Designing a minibinder against ribosomal protein bS6

A tryptophan, set in a beta strand among tyrosines and charged side chains, is the most distinctive residue of this site on bS6, a small ribosomal subunit protein, here from candidate-phyla bacteria. All structures and binding changes that follow are computational predictions, not experimental observations.

Target sequence: MCVKPYELVVLLHPDLEIDVDTPIAAVEKLIKGVGGTISKRDNWGKKRLAYPVRKQQFGIYIYFEVELDPQQIRPLEAALRITEEVMRFLIVNRVVEHRKPLDTPKQKEVTAAAEPAAEEGK

Starting binder: SPEYYRTLYNGDKIKIGDKTYRYLYSVFNVDENGNYTDSDERRAALEAEDGTRYYVPLEELMDLLYQ

Co-folded model of the target and the binder:
Amino acid sequence: MCVKPYELVVLLHPDLEIDVDTPIAAVEKLIKGVGGTISKRDNWGKKRLAYPVRKQQFGIYIYFEVELDPQQIRPLEAALRITEEVMRFLIVNRVVEHRKPLDTPKQKEVTAAAEPAAEEGK
Amino acid sequence: SPEYYRTLYNGDKIKIGDKTYRYLYSVFNVDENGNYTDSDERRAALEAEDGTRYYVPLEELMDLLYQ
């Protein structure tokens, strides 16, 4: 049993901007509750969403670097899913940084033209 | 049952709109063109089916995966 590094992005309801530290602490408690440790926390601020979420045009993005047992990812997901302050979240495993290909053409196609697949709600 | 991309691992295939990408890894200090910068922004490196790589801010990727 060993811990592995992950990155977690959470999207908070924009009304929480007035006291963002409270929902951040709630998320930190969930991470610690599954045996995770937090090595970095970064408030990316309130941003316009690419698509409305719960009828909100904005949301607050908080970024975490965490270490936890891979077997605890599903419990963490379940806890985040039922946390009202968290509108959306994304977890990615963290690996050694890779060199990018030189002179890769930029294209907005990924972000501008996408329509998400149908999804089942909350 | 719904398909949500709640956790991604290296090599996972994801669908954004009607296009398929492979999530490679996350990076920081890289702009959308793939050049190093002094920014601390995290981006996802995605590979399109034709092998083209895109560097998408991690928060933007999350928005696209949900909607």
């Amino acid at each position: 049993m060993c811990v592995k590094p992950y990155e977690l992005v959470v999207l908070l309801h924009p009304d929480l901007e007035i006291d963002v530290d409270t929902p951040i602490a709630a998320v930190e408690k969930l991470i610690k509750g599954v045996g995770g440790t937090i090595s970095k926390r970064d408030n990316w601020g309130k941003k316009r969403l690419a698509y409305p979420v719960r009828k909100q045009q904005f949301g607050i993005y908080i970024y975490f670097e965490v270490e936890l047992d891979p077997q605890q990812i599903r419990p963490l997901e379940a806890a985040l899913r039922i946390t009202e302050e968290v509108m959306r979240f994304l977890i990615v495993n963290r690996v050694v940084e890779h060199r990018k290909p030189l002179d890769t053409p930029k294209q907005k196609e990924v972000t501008a033209a996408a329509e998400p697949a149908a999804e089942e709600g909350k | 049952s719904p398909e949500y991309y709640r956790t991604l691992y290296n090599g996972d295939k994801i669908k954004i709109g009607d296009k398929t990408y492979r999530y490679l890894y996350s990076v920081f200090n890289v702009d959308e063109n793939g050049n190093y910068t002094d920014s601390d922004e995290r981006r996802a490196a995605l590979e399109a089916e034709d092998g083209t790589r895109y560097y998408v801010p991690l928060e933007e990727l999350m928005d696209l995966l949900y909607q």

The 67-residue binder begins with its first strand paired against target Ile91 and Asn93, and its helix lying across target Trp44, Tyr61 and Leu90. Each variant makes one mutation in the running best, initially this starting design, and is compared with it.

1. The first variant has threonine in place of binder Asn10, a loop residue that hydrogen-bonds to target Asn93 and touches Val95. The modelled interface improves, and this becomes the running best. Thr10 keeps the bonds to Asn93 but loses Val95, so the contacts do not explain the gain; a branched side chain may steady the loop.

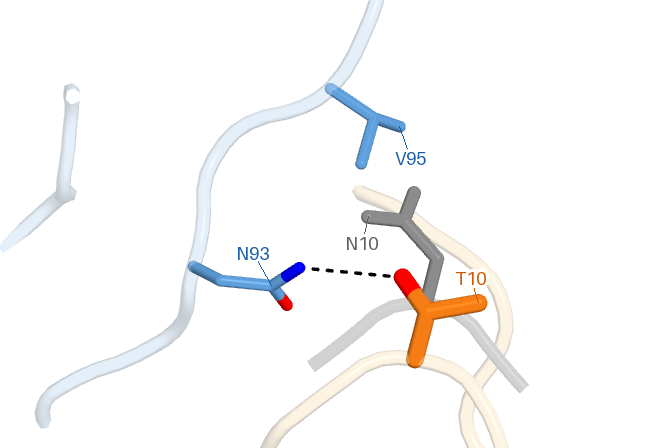
Threonine in place of Asn10 near target Asn93 and Val95, with the old side chain gray, the new one orange and target residues blue. Throughout, dashed lines are the polar contacts of just the one model drawn; some don't hold up in repeat predictions, and the text doesn't count them.

2. Next comes alanine in place of Tyr5, which sits in the binder's first strand without a lasting target contact. The mutation is predicted to be deleterious. Ala5 only grazes target Glu77, and the binder shifts, picking up target Lys100 and Glu109. Alanine's lower preference for strands may contribute.

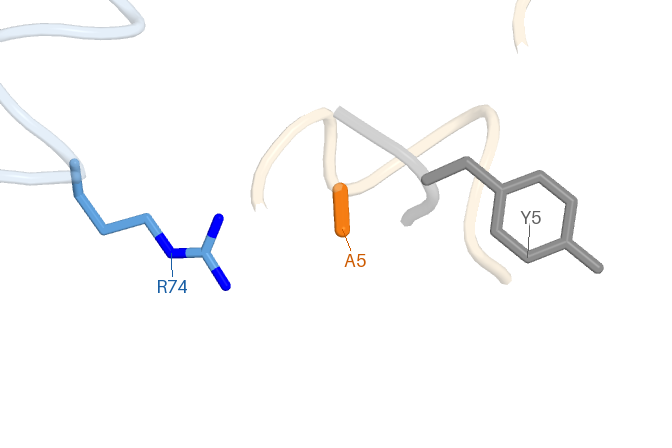
Alanine in place of Tyr5 near target Arg74, with the old binder overlaid on the new pose.

3. In the binder's third strand, Tyr23 rests against target Val92. With glutamate in its place, the design is expected to be a much weaker binder. No reliable binding arrangement emerges, so any reason is tentative, but a charged carboxylate is a poor partner for a nonpolar valine.

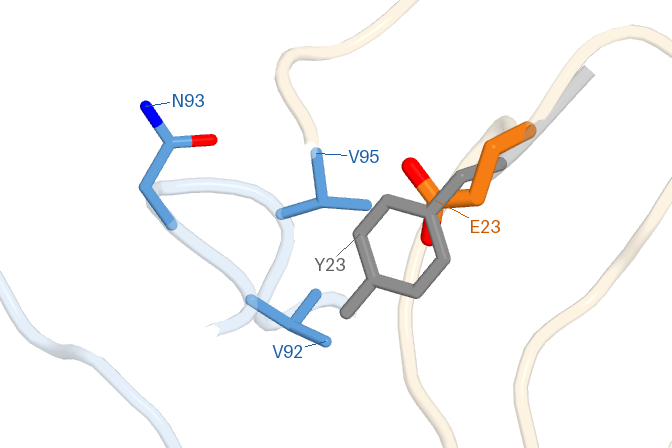
Glutamate in place of Tyr23, with target Val92, Asn93 and Val95.

4. Binder Leu8, in the first strand, touches target Leu90 and pairs its backbone with Ile91 and Asn93. Phenylalanine takes its place, and the modelled interaction gets weaker. Phe8 keeps these contacts and adds target Val92, but the binder moves, suggesting that the ring fits only with some displacement.

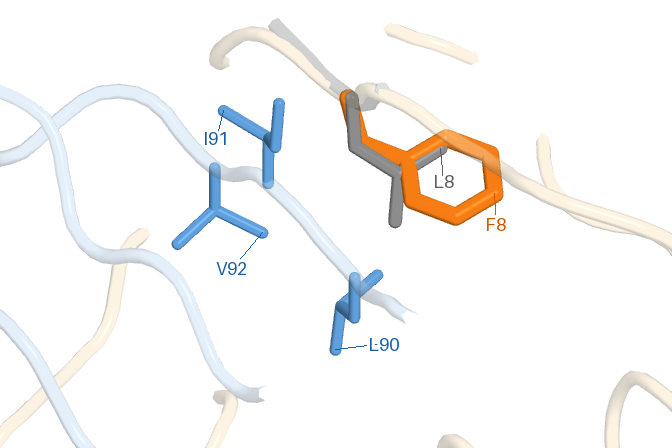
Phenylalanine in place of Leu8, with target Leu90, Ile91 and Val92.

5. This variant puts phenylalanine in place of Tyr66, a binder helix residue lying against target Arg88. The change is predicted to be beneficial and is carried forward. Phe66 still meets Arg88, so the hydroxyl seems dispensable. The binder resettles: its Met62 leaves target Leu11, while its Tyr5 reaches target Glu77, Arg6 pairs with target Phe89, and Tyr23 bonds to the target Asn93 backbone. The gain may come from these distant adjustments.

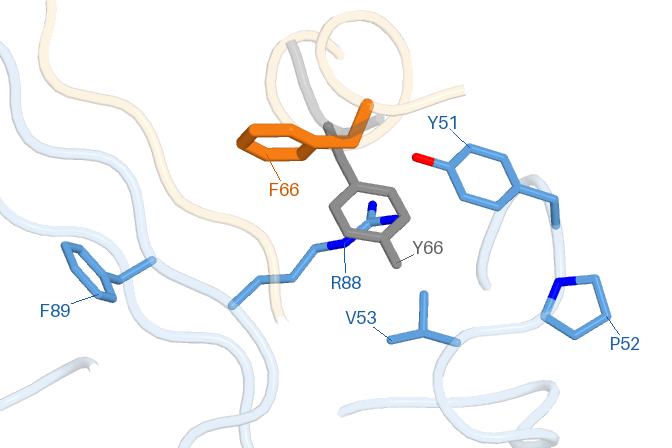
Phenylalanine in place of Tyr66, with target Tyr51, Arg88 and Phe89 among the neighbors.

6. At the same binder position, valine in place of Phe66 removes the ring lying against target Arg88. The modelled interface deteriorates sharply. Val66 hardly reaches Arg88, and the shifted binder loses the contact of its Tyr5 with target Glu77. A flat ring probably covers the arginine better, and valine also suits helices poorly.

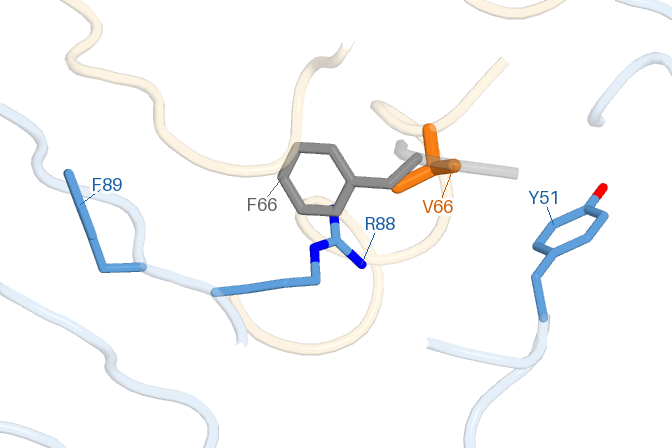
Valine in place of Phe66, with target Tyr51, Arg88 and Phe89.

7. Leu65, on the binder helix, only brushes target Leu90. Arginine in its place is predicted to be strongly deleterious. Arg65 lies against target Tyr51 instead, and the binder shifts, breaking the salt bridge from its Arg42 to target Glu65. The leucine may help position the helix despite its light contact.

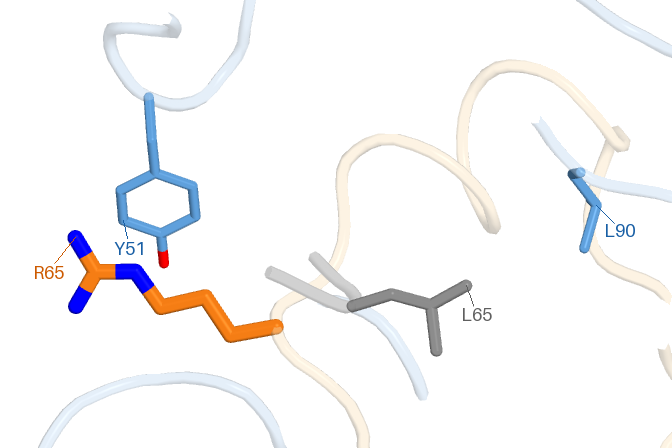
Arginine in place of Leu65, with target Tyr51 and Leu90.

8. Histidine goes in place of Ser26, which hydrogen-bonds from the binder's third strand to target Glu7. The modelled interaction gets much weaker. His26 keeps that bond and adds backbone pairing with target Val95, but the salt bridges from binder Arg42 to target Glu65 and binder Glu59 to target Lys47 disappear. The larger ring seems to push the binder out of position.

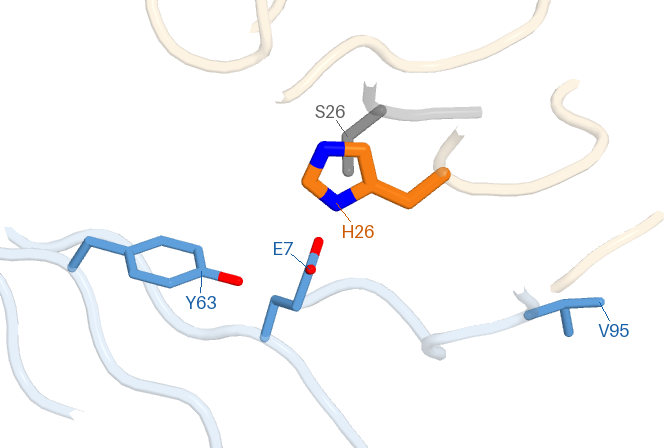
Histidine in place of Ser26, with target Glu7, Tyr63 and Val95.

9. Tyr55, in the binder's fifth strand, has no persistent target contact. The variant with histidine in its place is expected to be a weaker binder. His55 skims target Asp103, Glu109 and Val110 as the binder moves. These faint contacts do not explain the loss; the tyrosine may support the binder's own fold.

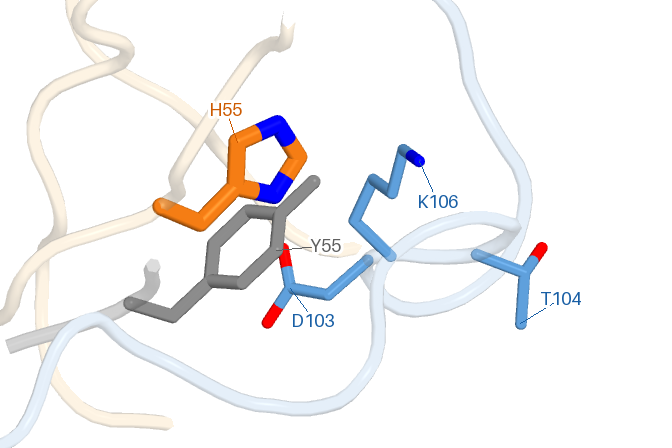
Histidine in place of Tyr55, with target Asp103, Thr104 and Lys106.

10. Binder Tyr5 now lies against target Glu77, Arg81 and Phe89 and hydrogen-bonds to Arg81. With leucine in its place, the modelled interface deteriorates markedly. Leu5 still touches Arg81 and Phe89, but loses Glu77 and the hydrogen bond, and binder Arg6 unpairs from target Phe89. Together with the alanine result, this suggests that tyrosine helps seat the strand.

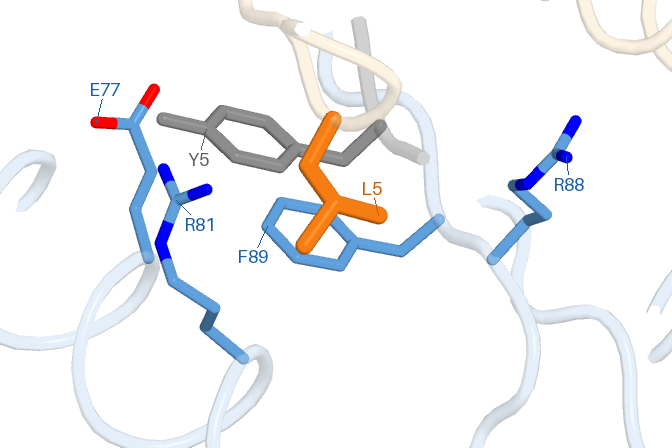
Leucine in place of Tyr5, with target Glu77, Arg81, Arg88 and Phe89.

11. Now consider proline in place of Glu59, a binder helix residue that touches target Trp44, Lys47 and Tyr61 and forms a salt bridge with the lysine. The modelled interaction gets stronger, giving a new running best. Pro59 keeps the packing, although the salt bridge goes, as do hydrogen bonds from binder Tyr23 and Asp63. Its nonpolar ring plausibly suits the aromatic surface, and proline is often tolerated near the start of a helix.

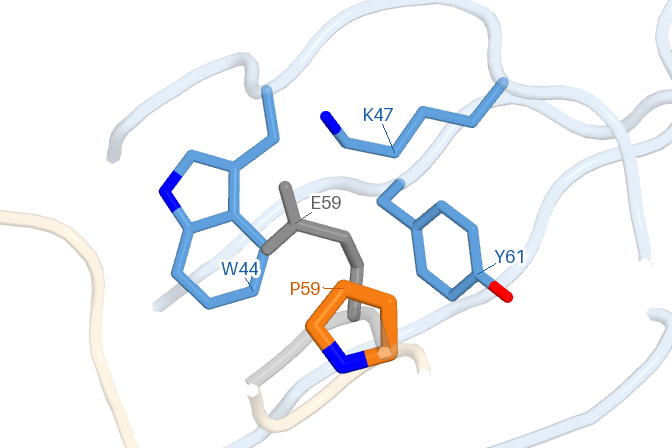
Proline in place of Glu59, with target Trp44, Lys47 and Tyr61.

12. From a binder loop, Arg42 forms salt bridges with target Glu7 and Glu65, lies against Trp44 and Tyr63, hydrogen-bonds to Tyr63, and sits near the like-charged Arg94. Asparagine in its place gives what is expected to be a far weaker binder. Asn42 hydrogen-bonds to target Glu7 and Tyr63, but the salt bridges and aromatic packing vanish. Lost charge and lost reach could both matter.

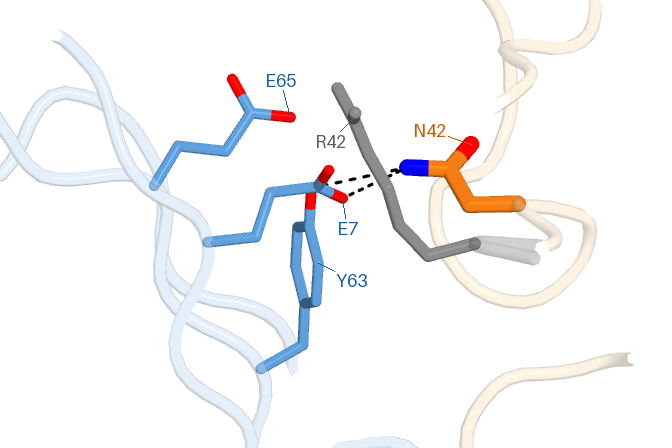
Asparagine in place of Arg42 near target Glu7, Tyr63 and Glu65, with the old binder overlaid on the new pose.

13. Alanine goes in place of Glu3, a binder loop residue that just grazes target Arg88. The mutation is predicted to be neutral and is not kept. Ala3 makes no lasting target contact, and the binder shifts without evident cost, so the glutamate probably contributes little.

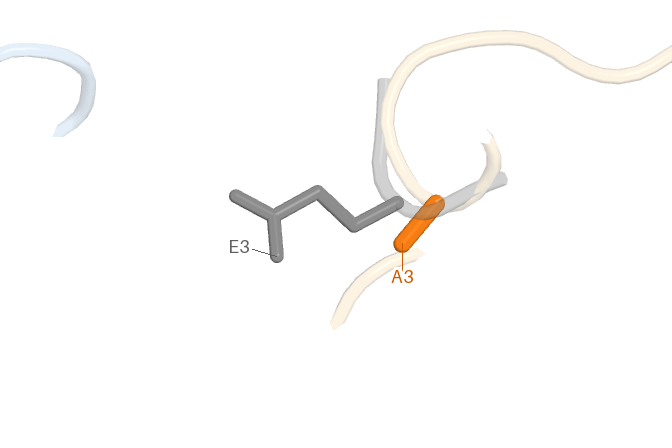
Alanine in place of Glu3, with the old binder overlaid on the new pose and no target residue close enough to draw.

14. With valine in place of the same Glu3, still only brushing target Arg88, the modelled interface is essentially unchanged, and the running best stands. Val3 settles against target Arg81 and Phe89 as the binder moves. Added contact, it seems, need not bring a predicted benefit.

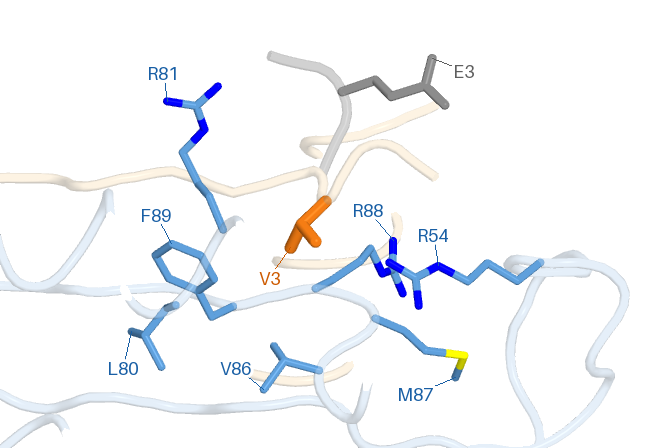
Valine in place of Glu3 near target Arg81, Arg88 and Phe89, with the old binder overlaid on the new pose.

15. Binder Arg6 pairs its backbone with target Phe89 and Ile91. Isoleucine in its place makes the modelled interaction weaker. Ile6 preserves the pairing, so local contacts offer no explanation, though the shifted binder loses the salt bridge between its Arg42 and target Glu65.

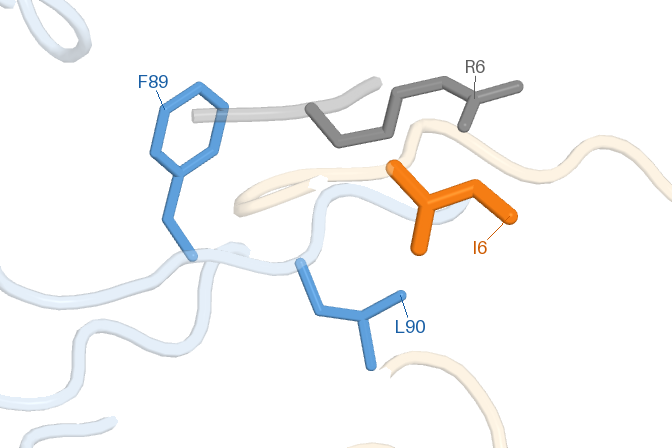
Isoleucine in place of Arg6, with target Phe89 and Leu90.

16. Phenylalanine in place of binder Leu8 is tried on the current running best, where the leucine still touches target Leu90 and pairs with Ile91 and Asn93. It is again predicted to be deleterious. Phe8 adds target Val92, but the binder shifts and this time loses the backbone bond to Asn93, reinforcing the idea that the ring is too bulky.

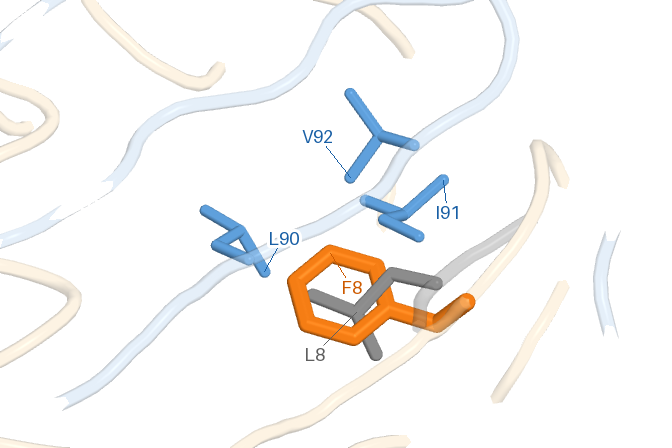
Phenylalanine in place of Leu8 in the current binder, with target Leu90, Ile91 and Val92.

17. Thr7, in the binder's first strand, hydrogen-bonds to target Glu77 and nestles against Ile91. Serine in its place removes just a methyl group, and the modelled interface deteriorates greatly. Ser7 keeps the hydrogen bond but loses Ile91, and the binder moves. The methyl probably supplies both nonpolar contact and a preference for strand geometry.

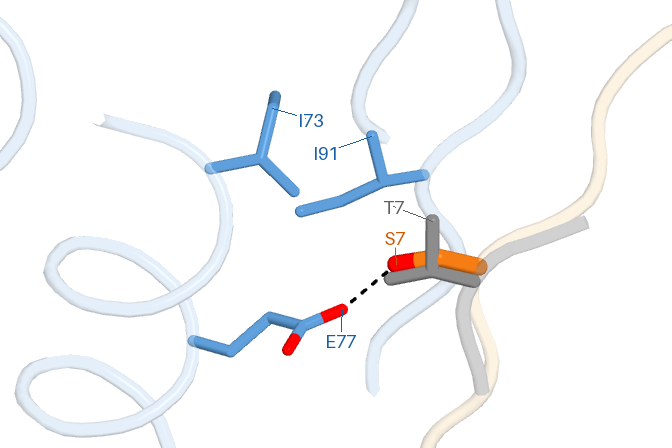
Serine in place of Thr7, with target Ile73, Glu77 and Ile91.

18. Aspartate goes in place of Tyr4, a binder loop residue that leans on target Arg81 and pairs its backbone with Phe89. This design is expected to be a weaker binder. Asp4 retains the pairing but loses Arg81, and binder Arg42 parts from target Glu65. An opposite charge apparently cannot replace the ring's contact with the arginine.

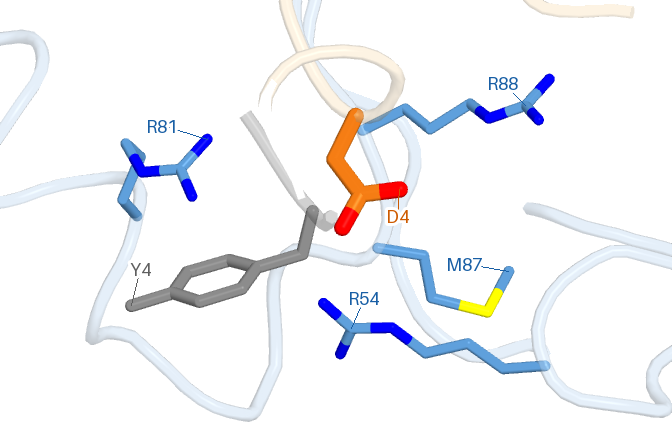
Aspartate in place of Tyr4, with target Arg54, Arg81, Met87 and Arg88.

19. Glutamate in place of binder Arg42 reverses the charge that bridges target Glu7 and Glu65 beside Trp44 and Tyr63. The modelled interaction gets weaker. Glu42 faces both acidic residues with like charge, yet keeps the aromatic packing and the bond to Tyr63. That packing may be why the predicted loss is smaller than with asparagine.

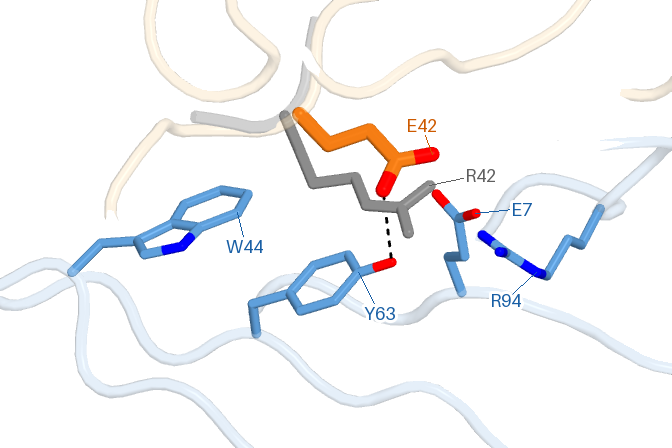
Glutamate in place of Arg42 near target Glu7, Trp44, Tyr63 and Arg94, with the old binder overlaid on the new pose.

The best design overall is variant 11, which carries Thr10, Pro59 and Phe66. Its interface is modelled with confidence, and it is expected to be a much stronger binder than the starting design.

Final binder: SPEYYRTLYTGDKIKIGDKTYRYLYSVFNVDENGNYTDSDERRAALEAEDGTRYYVPLPELMDLLFQ

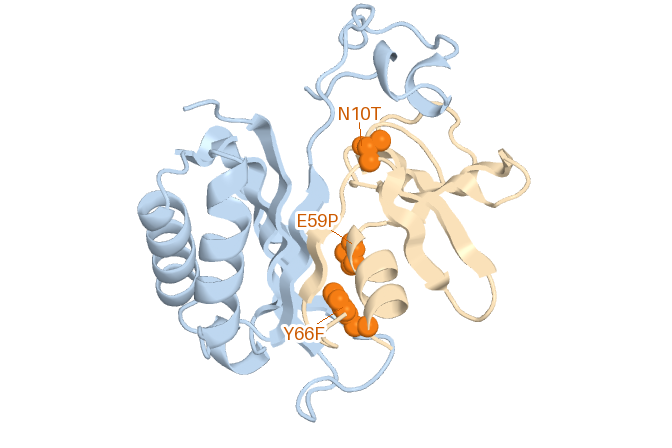
The final complex, with the target pale blue, the binder pale orange and the side chains that differ from the start as orange spheres.

For this target, the predictions favor a binder strand paired along target Phe89 to Asn93. On the binder they favor tyrosines at 4 and 5 against target Arg81, arginine over isoleucine at 6, threonine at 7 for target Glu77 and Ile91, leucine at 8 against target Leu90, and threonine at 10 beside target Asn93. Binder position 3 appears tolerant.

Across the sheet, they favor binder Tyr23 on target Val92, a small polar Ser26 beside target Glu7, and a long, positive Arg42 reaching target Glu7, Glu65, Trp44 and Tyr63. On the binder helix, they favor Pro59 against target Trp44 and Tyr61, and Phe66 against target Arg88. Binder Met62, never varied, covers the patch around target Val9 and Leu90.

The predictions argue against extra bulk at binder positions 8 and 26, smaller side chains at 7 and 42, glutamate at 23 or 42, arginine at 65, and removing the aromatic rings at 4, 5 and 66. They also caution against assuming that a residue with little target contact, such as binder Tyr55, is free to change.